Side-chain changes in a nanobody against a MazG domain protein

The target is the NTP pyrophosphohydrolase MazG putative catalytic core domain-containing protein from Micromonosporaceae.

Target sequence: MIERMTDRWRREVADQEAAVAAGTLPRDEAYAAKAWPAEFIVGVDAALAAYERDVAELGTAPADKAIWAAVERVVLALNGVDEDFGGHIDTITREELCEYIDDVLTATGVDVEALTARRGRDGSELTDEWRDW

Starting nanobody, numbered sequentially rather than by an antibody scheme: EVQLVESGGGLVQPGGSLRLSCAASGFTISDSFTAWYRQAPGKGRELVAGIFSYGMLAYADSVKGRFTISRDNAKNTLYLQMNSLRPEDTAVYYCAAKGGSRESGYTDQHWGQGTLVTVSS

Predicted complex (target, then binder):
């Protein structure tokens, strides 16, 4: 099981809030809560959790169409989170999300390079068709 | 004028159920993120469950599997079905909507007055 970046974001927010309460971090330097508001974290987490379930339900040796449907669904869900809470998917967060989507497939045995090559695309283009972020 | 009016709170025994309602006026609930928050005595307000404008549901870990958020767009009403209630669910529950328009940058947050839920023997 790979760790979601949302778990790390929650820890960073909690750690900074604890440091502010302890007096070891000034409030104006506690950036994590501004970078990842609770609503954004919950939304991204829900989208990724649904994707993990979709991929787990594919079973072994899934058809390309089913894999692509799962990718489309998570990318559209993240489009929706960005629609409601824009400004929180920066370049680093985008790269993390795209890598996570790949990693979930790879962890189940999907060869993402081969999958994308069958559509004439590079592996880095796994999410590009639907991504608005 | 945006208004959110909660109802359905009350006293219930542990293991019981309650259904909260939030009647919205002045905006269409399917156009924005709408959510239930709660605040227990002496604690900060926390997100309980939300519905994104496109329909995805999101839950705090503490309520997953026990609470269900839903909306009825024809009635412009948000609901929270709370099952398997525990004493730690005792709080004032607030309905909230992220207000404004795309032109305003969605900067407004609108709150109801809250409804008290007490879970106690």
């Amino acid at each position: 099981m790979i760790e979601r970046m949302t778990d790390r974001w929650r820890r960073e927010v909690a750690d900074q809030e604890a440091a502010v309460a302890a007096g070891t971090l000034p409030r104006d330097e506690a950036y994590a809560a501004k970078a990842w508001p609770a609503e954004f974290i919950v939304g991204v987490d829900a989208a990724l959790a649904a994707y993990e379930r979709d991929v787990a339900e594919l079973g072994t040796a899934p058809a390309d169409k089913a894999i692509w449907a799962a990718v489309e669904r998570v990318v559209l869900a993240l489009n929706g989170v960005d629609e409601d809470f824009g400004g929180h998917i920066d370049t680093i967060t985008r790269e993390e999300l795209c890598e996570y989507i790949d990693d979930v497939l790879t962890a189940t045995g999907v060869d993402v390079e081969a999958l994308t090559a069958r559509r004439g695309r590079d592996g880095s283009e796994l999410t590009d068709e639907w991504r608005d972020w | 004028e945006v208004q959110l009016v909660e109802s359905g709170g009350g006293l219930v025994q542990p293991g019981g159920s309650l259904r909260l309602s939030c009647a919205a006026s002045g905006f269409t609930i399917s156009d924005s993120f709408t959510a239930w928050y709660r605040q227990a005595p002496g604690k900060g307000r926390e997100l309980v469950a939300g519905i994104f404008s496109y329909g995805m549901l999101a839950y705090a870990d503490s309520v997953k599997g026990r609470f269900t958020i839903s909306r009825d767009n024809a009635k412009n009403t948000l609901y929270l079905q709370m099952n398997s209630l525990r004493p730690e669910d005792t709080a004032v529950y607030y309905c909230a909507a992220k207000g404004g328009s795309r032109e305003s940058g969605y900067t407004d947050q609108h709150w109801g007055q809250g409804t008290l839920v007490t879970v106690s023997s």

Every structure and outcome here comes from computed predictions, not from measurement.

Q: How would binding to the target shift if the binder took on F33L in CDR1?

A: It would likely weaken, so the starting design remains the reference, the best design so far. Binder Phe33 rests against target Glu39 and Phe85, whereas the leucine variant has no reliable pose. A broad aromatic ring may cover these residues better than a smaller, branched side chain.

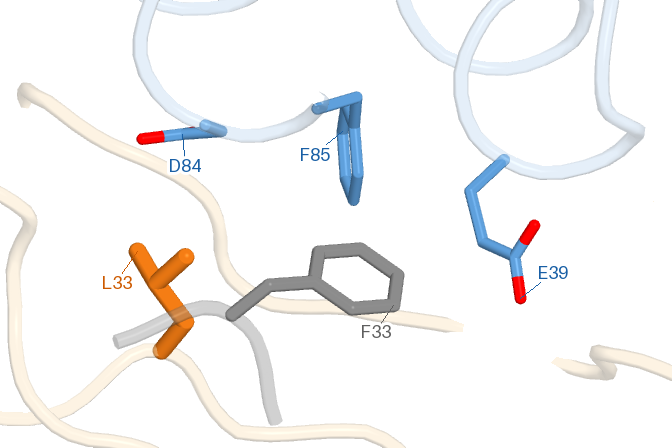
F33L with target Glu39, Asp84 and Phe85, showing the old side chain in gray, the new one in orange and target residues in blue. Dashes in these pictures mark polar contacts in a single prediction; a bond that most other predictions lack is treated as absent in the text.

Q: How does Y59I, in CDR2, compare with the reference in affinity?

A: It is predicted to fall far short. Binder Tyr59 only grazes target Val42, yet with isoleucine the nanobody cannot be placed confidently. So slight a contact does not explain so large a loss.

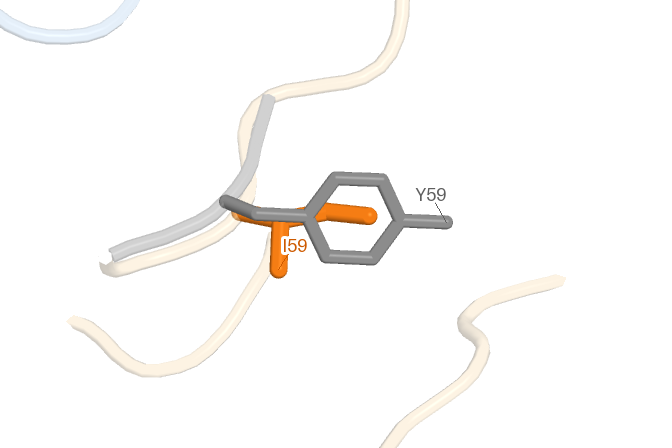
Y59I, with no target residue close enough to draw.

Q: Does Y59V make this a better or a worse binder?

A: A worse one, by prediction. Valine replaces the ring that brushes target Val42, and the pose is again uncertain. Both isoleucine and valine branch near the backbone and may support CDR2 less well than an aromatic residue.

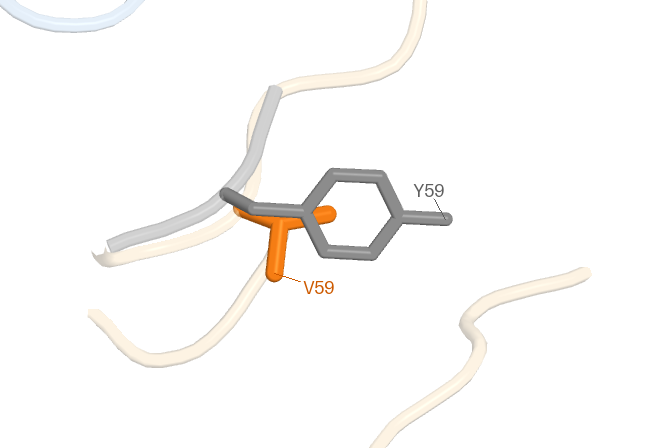
Y59V, with no target residue in drawing range.

Q: What happens to binding with R102S/Y106L in CDR3?

A: It probably strengthens, and this variant becomes the reference. Binder position 102 has no steady target contact as arginine or serine, and Leu106 gives up the light touch of Tyr106 on target Glu83. The contacts do not explain the gain, and neither change can be credited alone.

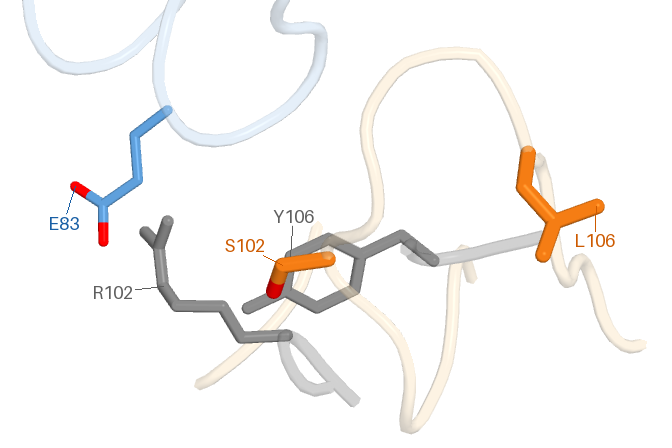
R102S/Y106L with target Glu83.

Q: How does the affinity of F52L, in CDR2, compare with that of the reference?

A: It is predicted to match closely, and Phe52 stays. The binder's ring lies against target Gly43, Val81, Asp84 and Phe85, while leucine keeps Val81 and Phe85 in a shifted pose. Binder Leu47 gains target Phe85, binder Phe33 loses target Glu39, and binder Tyr54 trades its packing and hydrogen bond at target Ala77 for packing on Leu76 and Asn79. These gains may offset the losses.

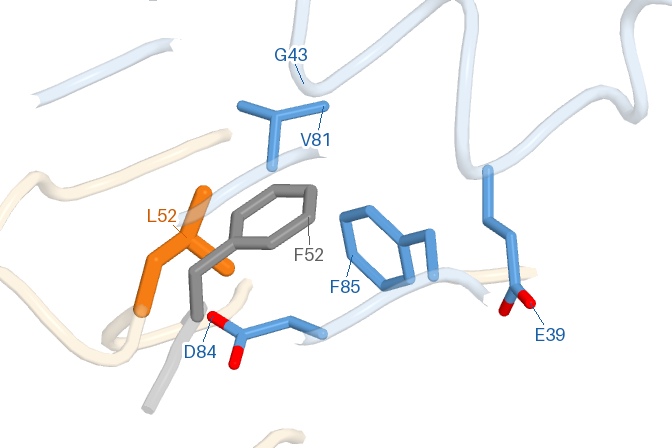
F52L with target Glu39, Gly43, Val81, Asp84 and Phe85.

Q: Is the binder better or worse with A58K in CDR2?

A: It is predicted to be much worse. Binder Ala58 sits against target Val42, and the lysine variant has no dependable pose. A long, charged side chain probably fits poorly where a methyl group meets a nonpolar surface.

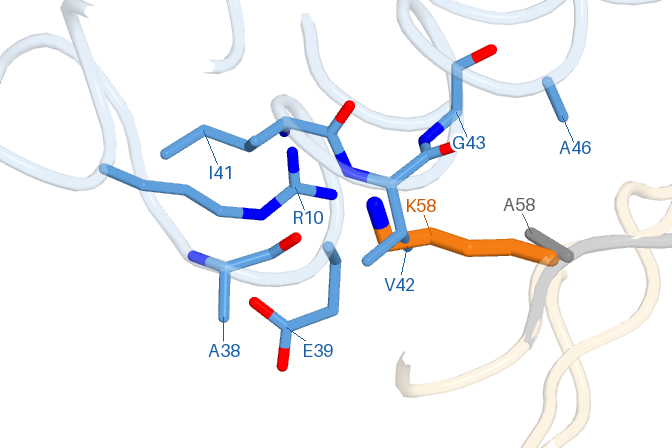
A58K laid onto the earlier design's pose, with target residues including Glu39, Val42 and Ala46.

Q: How would binding shift with S104Y in CDR3?

A: It would likely weaken. Binder Ser104 just reaches target Gly86, while tyrosine finds no steady partner despite its size. That small difference leaves the cause unclear.

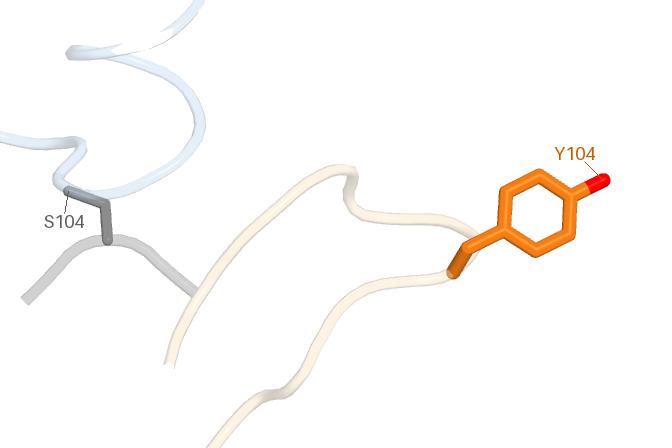
S104Y, with the old binder laid onto the new pose and no target residue near enough to draw.

Q: Where does L57I, in CDR2, stand against the reference in affinity?

A: It is predicted to outperform the reference and is carried forward. Either side chain only skims target Ala46. Nearby, binder Tyr54 gains packing on target Asn79 and loses both packing and a backbone hydrogen bond at Ala77. Isoleucine may act indirectly by adjusting the loop, though the contacts do not settle this.

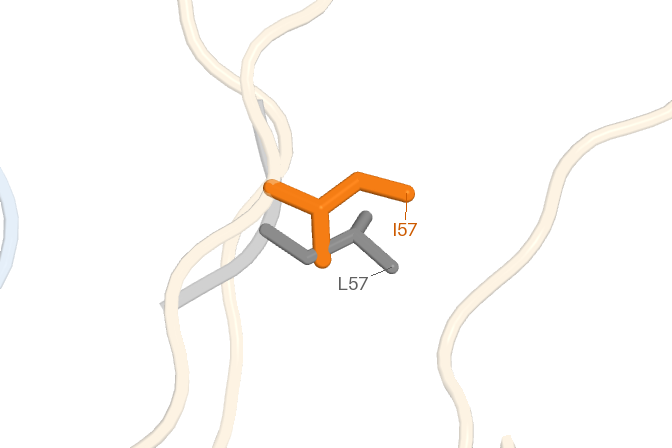
L57I, with no target residue close enough to draw.

Q: Does M56S/K98R, spanning CDR2 and CDR3, give a better or a worse binder?

A: A far worse one is predicted, with no trustworthy pose. In the reference, binder Met56 covers target Gly43, Ala46 and Ala47, while binder Lys98 leans on target Phe85 and hydrogen-bonds to the Asp84 backbone. Serine may be too short and polar for its patch, but the arginine could also contribute.

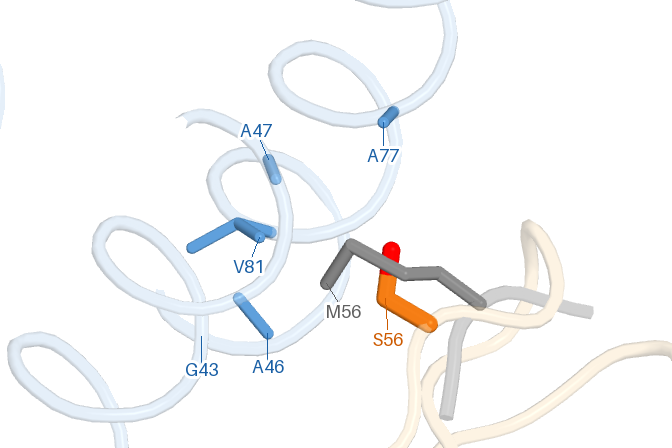
M56S with target Gly43, Ala46, Ala47, Ala77 and Val81.

Q: How would binding respond to Y54N/Y59W in CDR2?

A: It would probably not shift, and neither change is kept. Binder Tyr54 contacts target Asn79 and Gly80; asparagine keeps Gly80 and hydrogen-bonds to the Ala77 backbone. Binder Trp59 grazes target Val42 as tyrosine does. This fits an aromatic preference at 59, although the paired changes could mask each other.

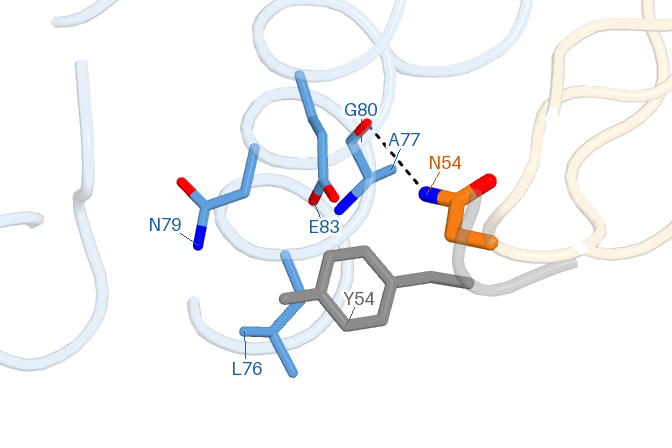
Y54N with target Leu76, Ala77, Asn79, Gly80 and Glu83.

Q: How does Y54F compare with the reference in affinity?

A: It comes out ahead in the prediction and becomes the reference. Without its hydroxyl, the binder's ring moves from target Asn79 and Gly80 to Ala77, Gly80 and Val81, and framework Leu47 gains contact with target Ala38. A wholly nonpolar ring plausibly suits this nonpolar face of the helix.

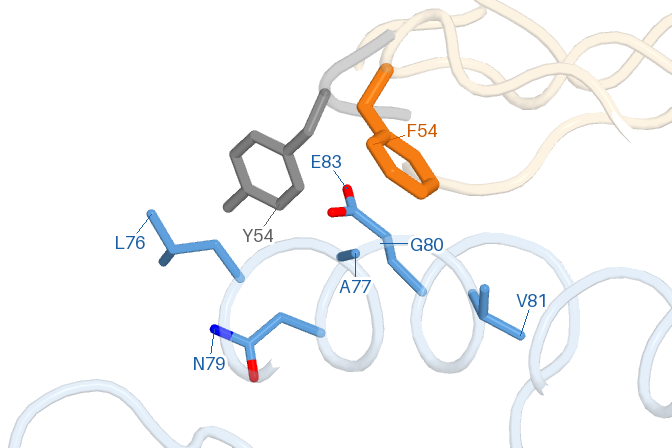
Y54F with target residues including Ala77, Asn79, Gly80 and Val81.

Q: Does F33T/G100R, in CDR1 and CDR3, improve or worsen the binder?

A: It is predicted to worsen it greatly. Threonine replaces the packing of binder Phe33 on target Glu39, Asp84 and Phe85 with a hydrogen bond to Asp84. Binder Gly100 brushes target Glu83 and Asp84, arginine brushes only Glu83, and binder Leu47 loses target Ala38. Losing the ring is a plausible cause, given F33L, but this round does not isolate it.

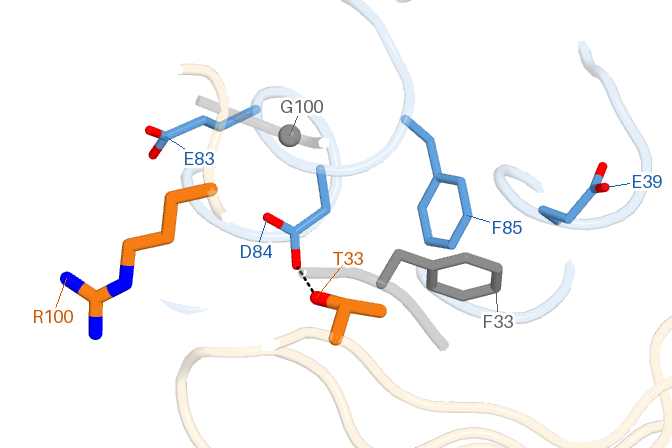
F33T/G100R with target Glu39, Glu83, Asp84 and Phe85.

Q: What would M56K in CDR2 do to binding?

A: It would likely weaken it sharply. Binder Met56 lies across target Gly43, Ala46 and Ala47, and no convincing pose emerges with lysine. The side chains have similar reach, which suggests that this nonpolar patch tolerates charge poorly.

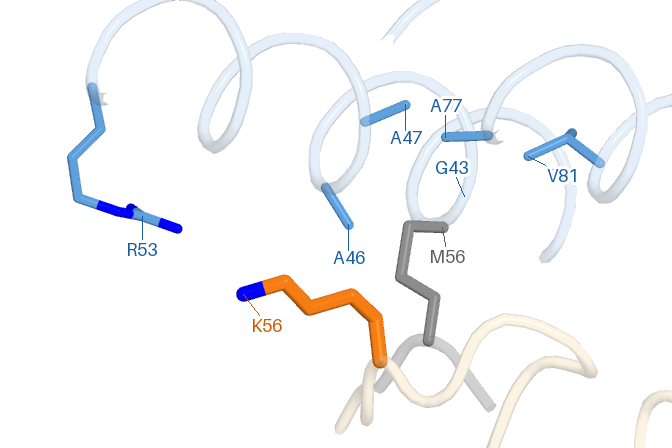
M56K with target residues including Gly43, Ala46, Ala47 and Arg53.

Q: How does the affinity of F33K/G100R compare with that of the reference?

A: It is expected to fall far below it. Binder Phe33 packs against target Glu39, Asp84 and Phe85, and binder Gly100 skims target Glu83 and Asp84, but the variant cannot be placed reliably. Even beside these acidic residues, added positive charge seems no substitute for the ring, though the two changes are not separated.

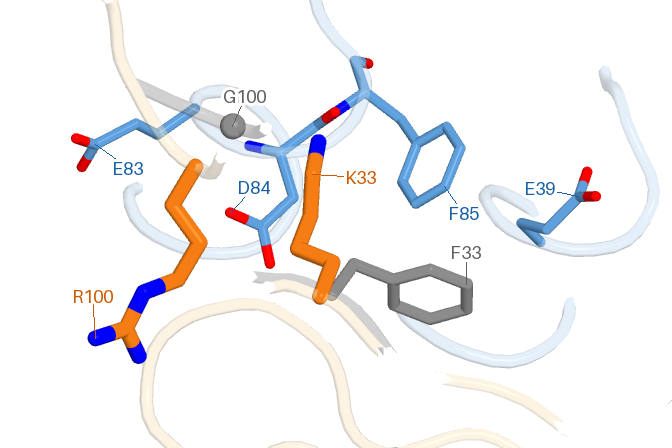
F33K/G100R laid onto the earlier design's pose, with target Glu39, Glu83, Asp84 and Phe85.

Q: Does E103G in CDR3 make a better or a worse binder?

A: Neither; predicted binding stays comparable, and Glu103 is retained. Binder position 103 has no steady target contact either way. A salt bridge appears between binder Asp61 and target Arg10, without evident benefit.

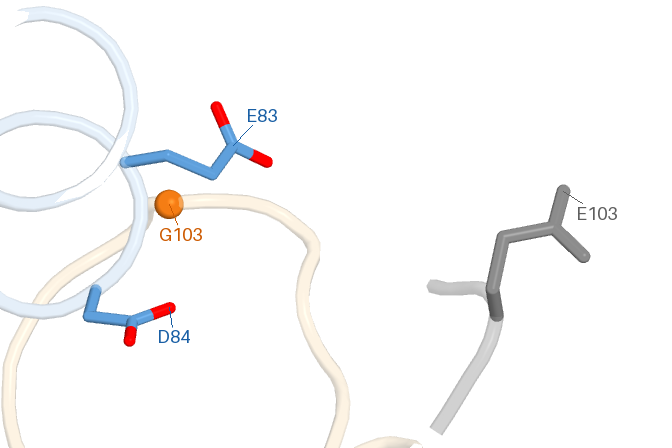
E103G, with the old binder laid onto the new pose and target Glu83 and Asp84 drawn.

Q: How would binding shift with T107S in CDR3?

A: It would probably stay about level, so the reference stands. Neither threonine nor serine engages the target steadily, which may be why removing a methyl group matters little.

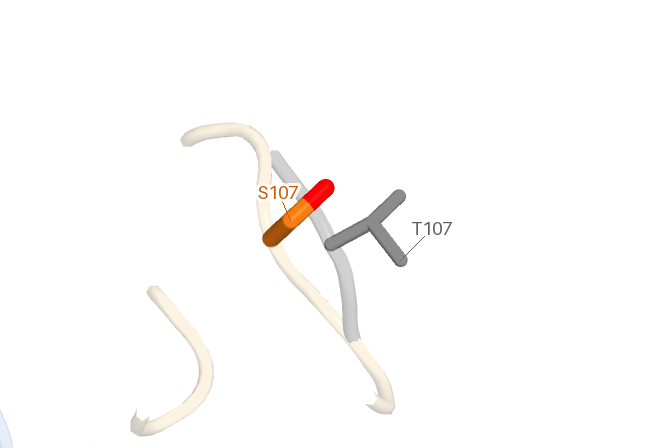
T107S, with no target residue in drawing range.

Q: How does F54Y/I57T, in CDR2, fare against the reference?

A: Its predicted affinity is far lower. Binder Tyr54 keeps target Ala77 and Gly80 but loses Val81, and binder Leu47 loses target Ala38. Binder Thr57, like isoleucine, only grazes target Ala46. The result agrees with the earlier preference for Phe54, though threonine may share the blame.

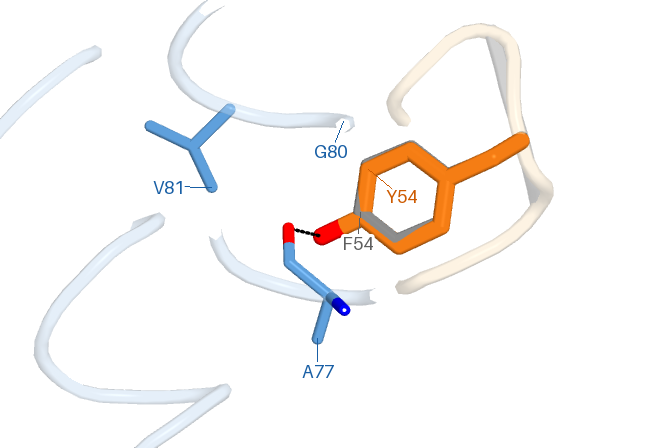
F54Y with target Ala77, Gly80 and Val81.

Q: Is the binder better or worse with M56N?

A: Much worse, by prediction. Asparagine leaves methionine's patch of target Gly43, Ala46 and Ala47 for Ala77, and binder Leu47 loses target Ala38. Taken with serine and lysine, this suggests that position 56 needs both length and nonpolar character.

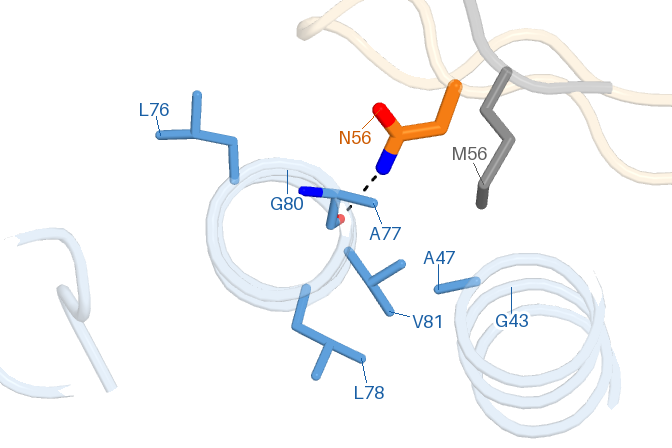
M56N with target residues including Gly43, Ala47, Ala77 and Val81.

The best design overall carries Y54F/L57I/R102S/Y106L. It has a confidently modelled interface and is predicted to bind far better than the start.

Its sequence: EVQLVESGGGLVQPGGSLRLSCAASGFTISDSFTAWYRQAPGKGRELVAGIFSFGMIAYADSVKGRFTISRDNAKNTLYLQMNSLRPEDTAVYYCAAKGGSSESGLTDQHWGQGTLVTVSS

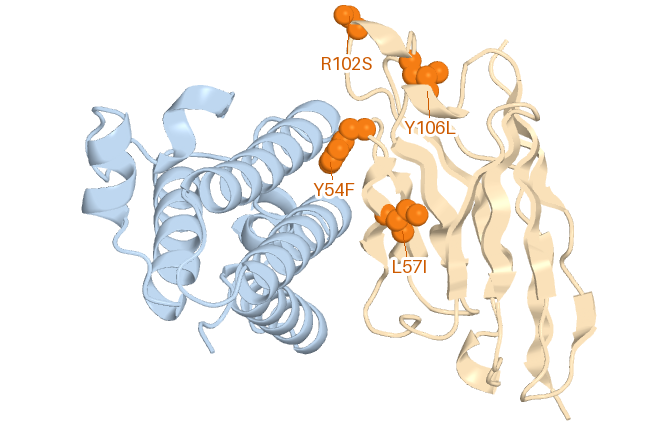
The whole final complex, with the target in pale blue, the binder in pale orange and side chains that differ from the start as orange spheres.

The predictions favor a binder that covers the target's helices with nonpolar side chains: Phe54 on target Ala77, Gly80 and Val81, Met56 on target Gly43, Ala46 and Ala47, and a small Ala58 on target Val42. They also favor aromatic Phe33 against target Glu39, Asp84 and Phe85. Binder Leu47 and Phe52 extend this surface, with leucine tolerated at 52. Hydrogen bonds run from binder Tyr37 to target Glu39 and from binder Ser53 and Lys98 to target Asp84, although no round tests them individually.

Away from the main contacts, the predictions favor Ile57, an aromatic residue at 59 and the Ser102/Leu106 pair in the binder. They disfavor polar or charged replacements at 56, lysine at 58, tyrosine at 104 and loss of the ring at 33 or 59.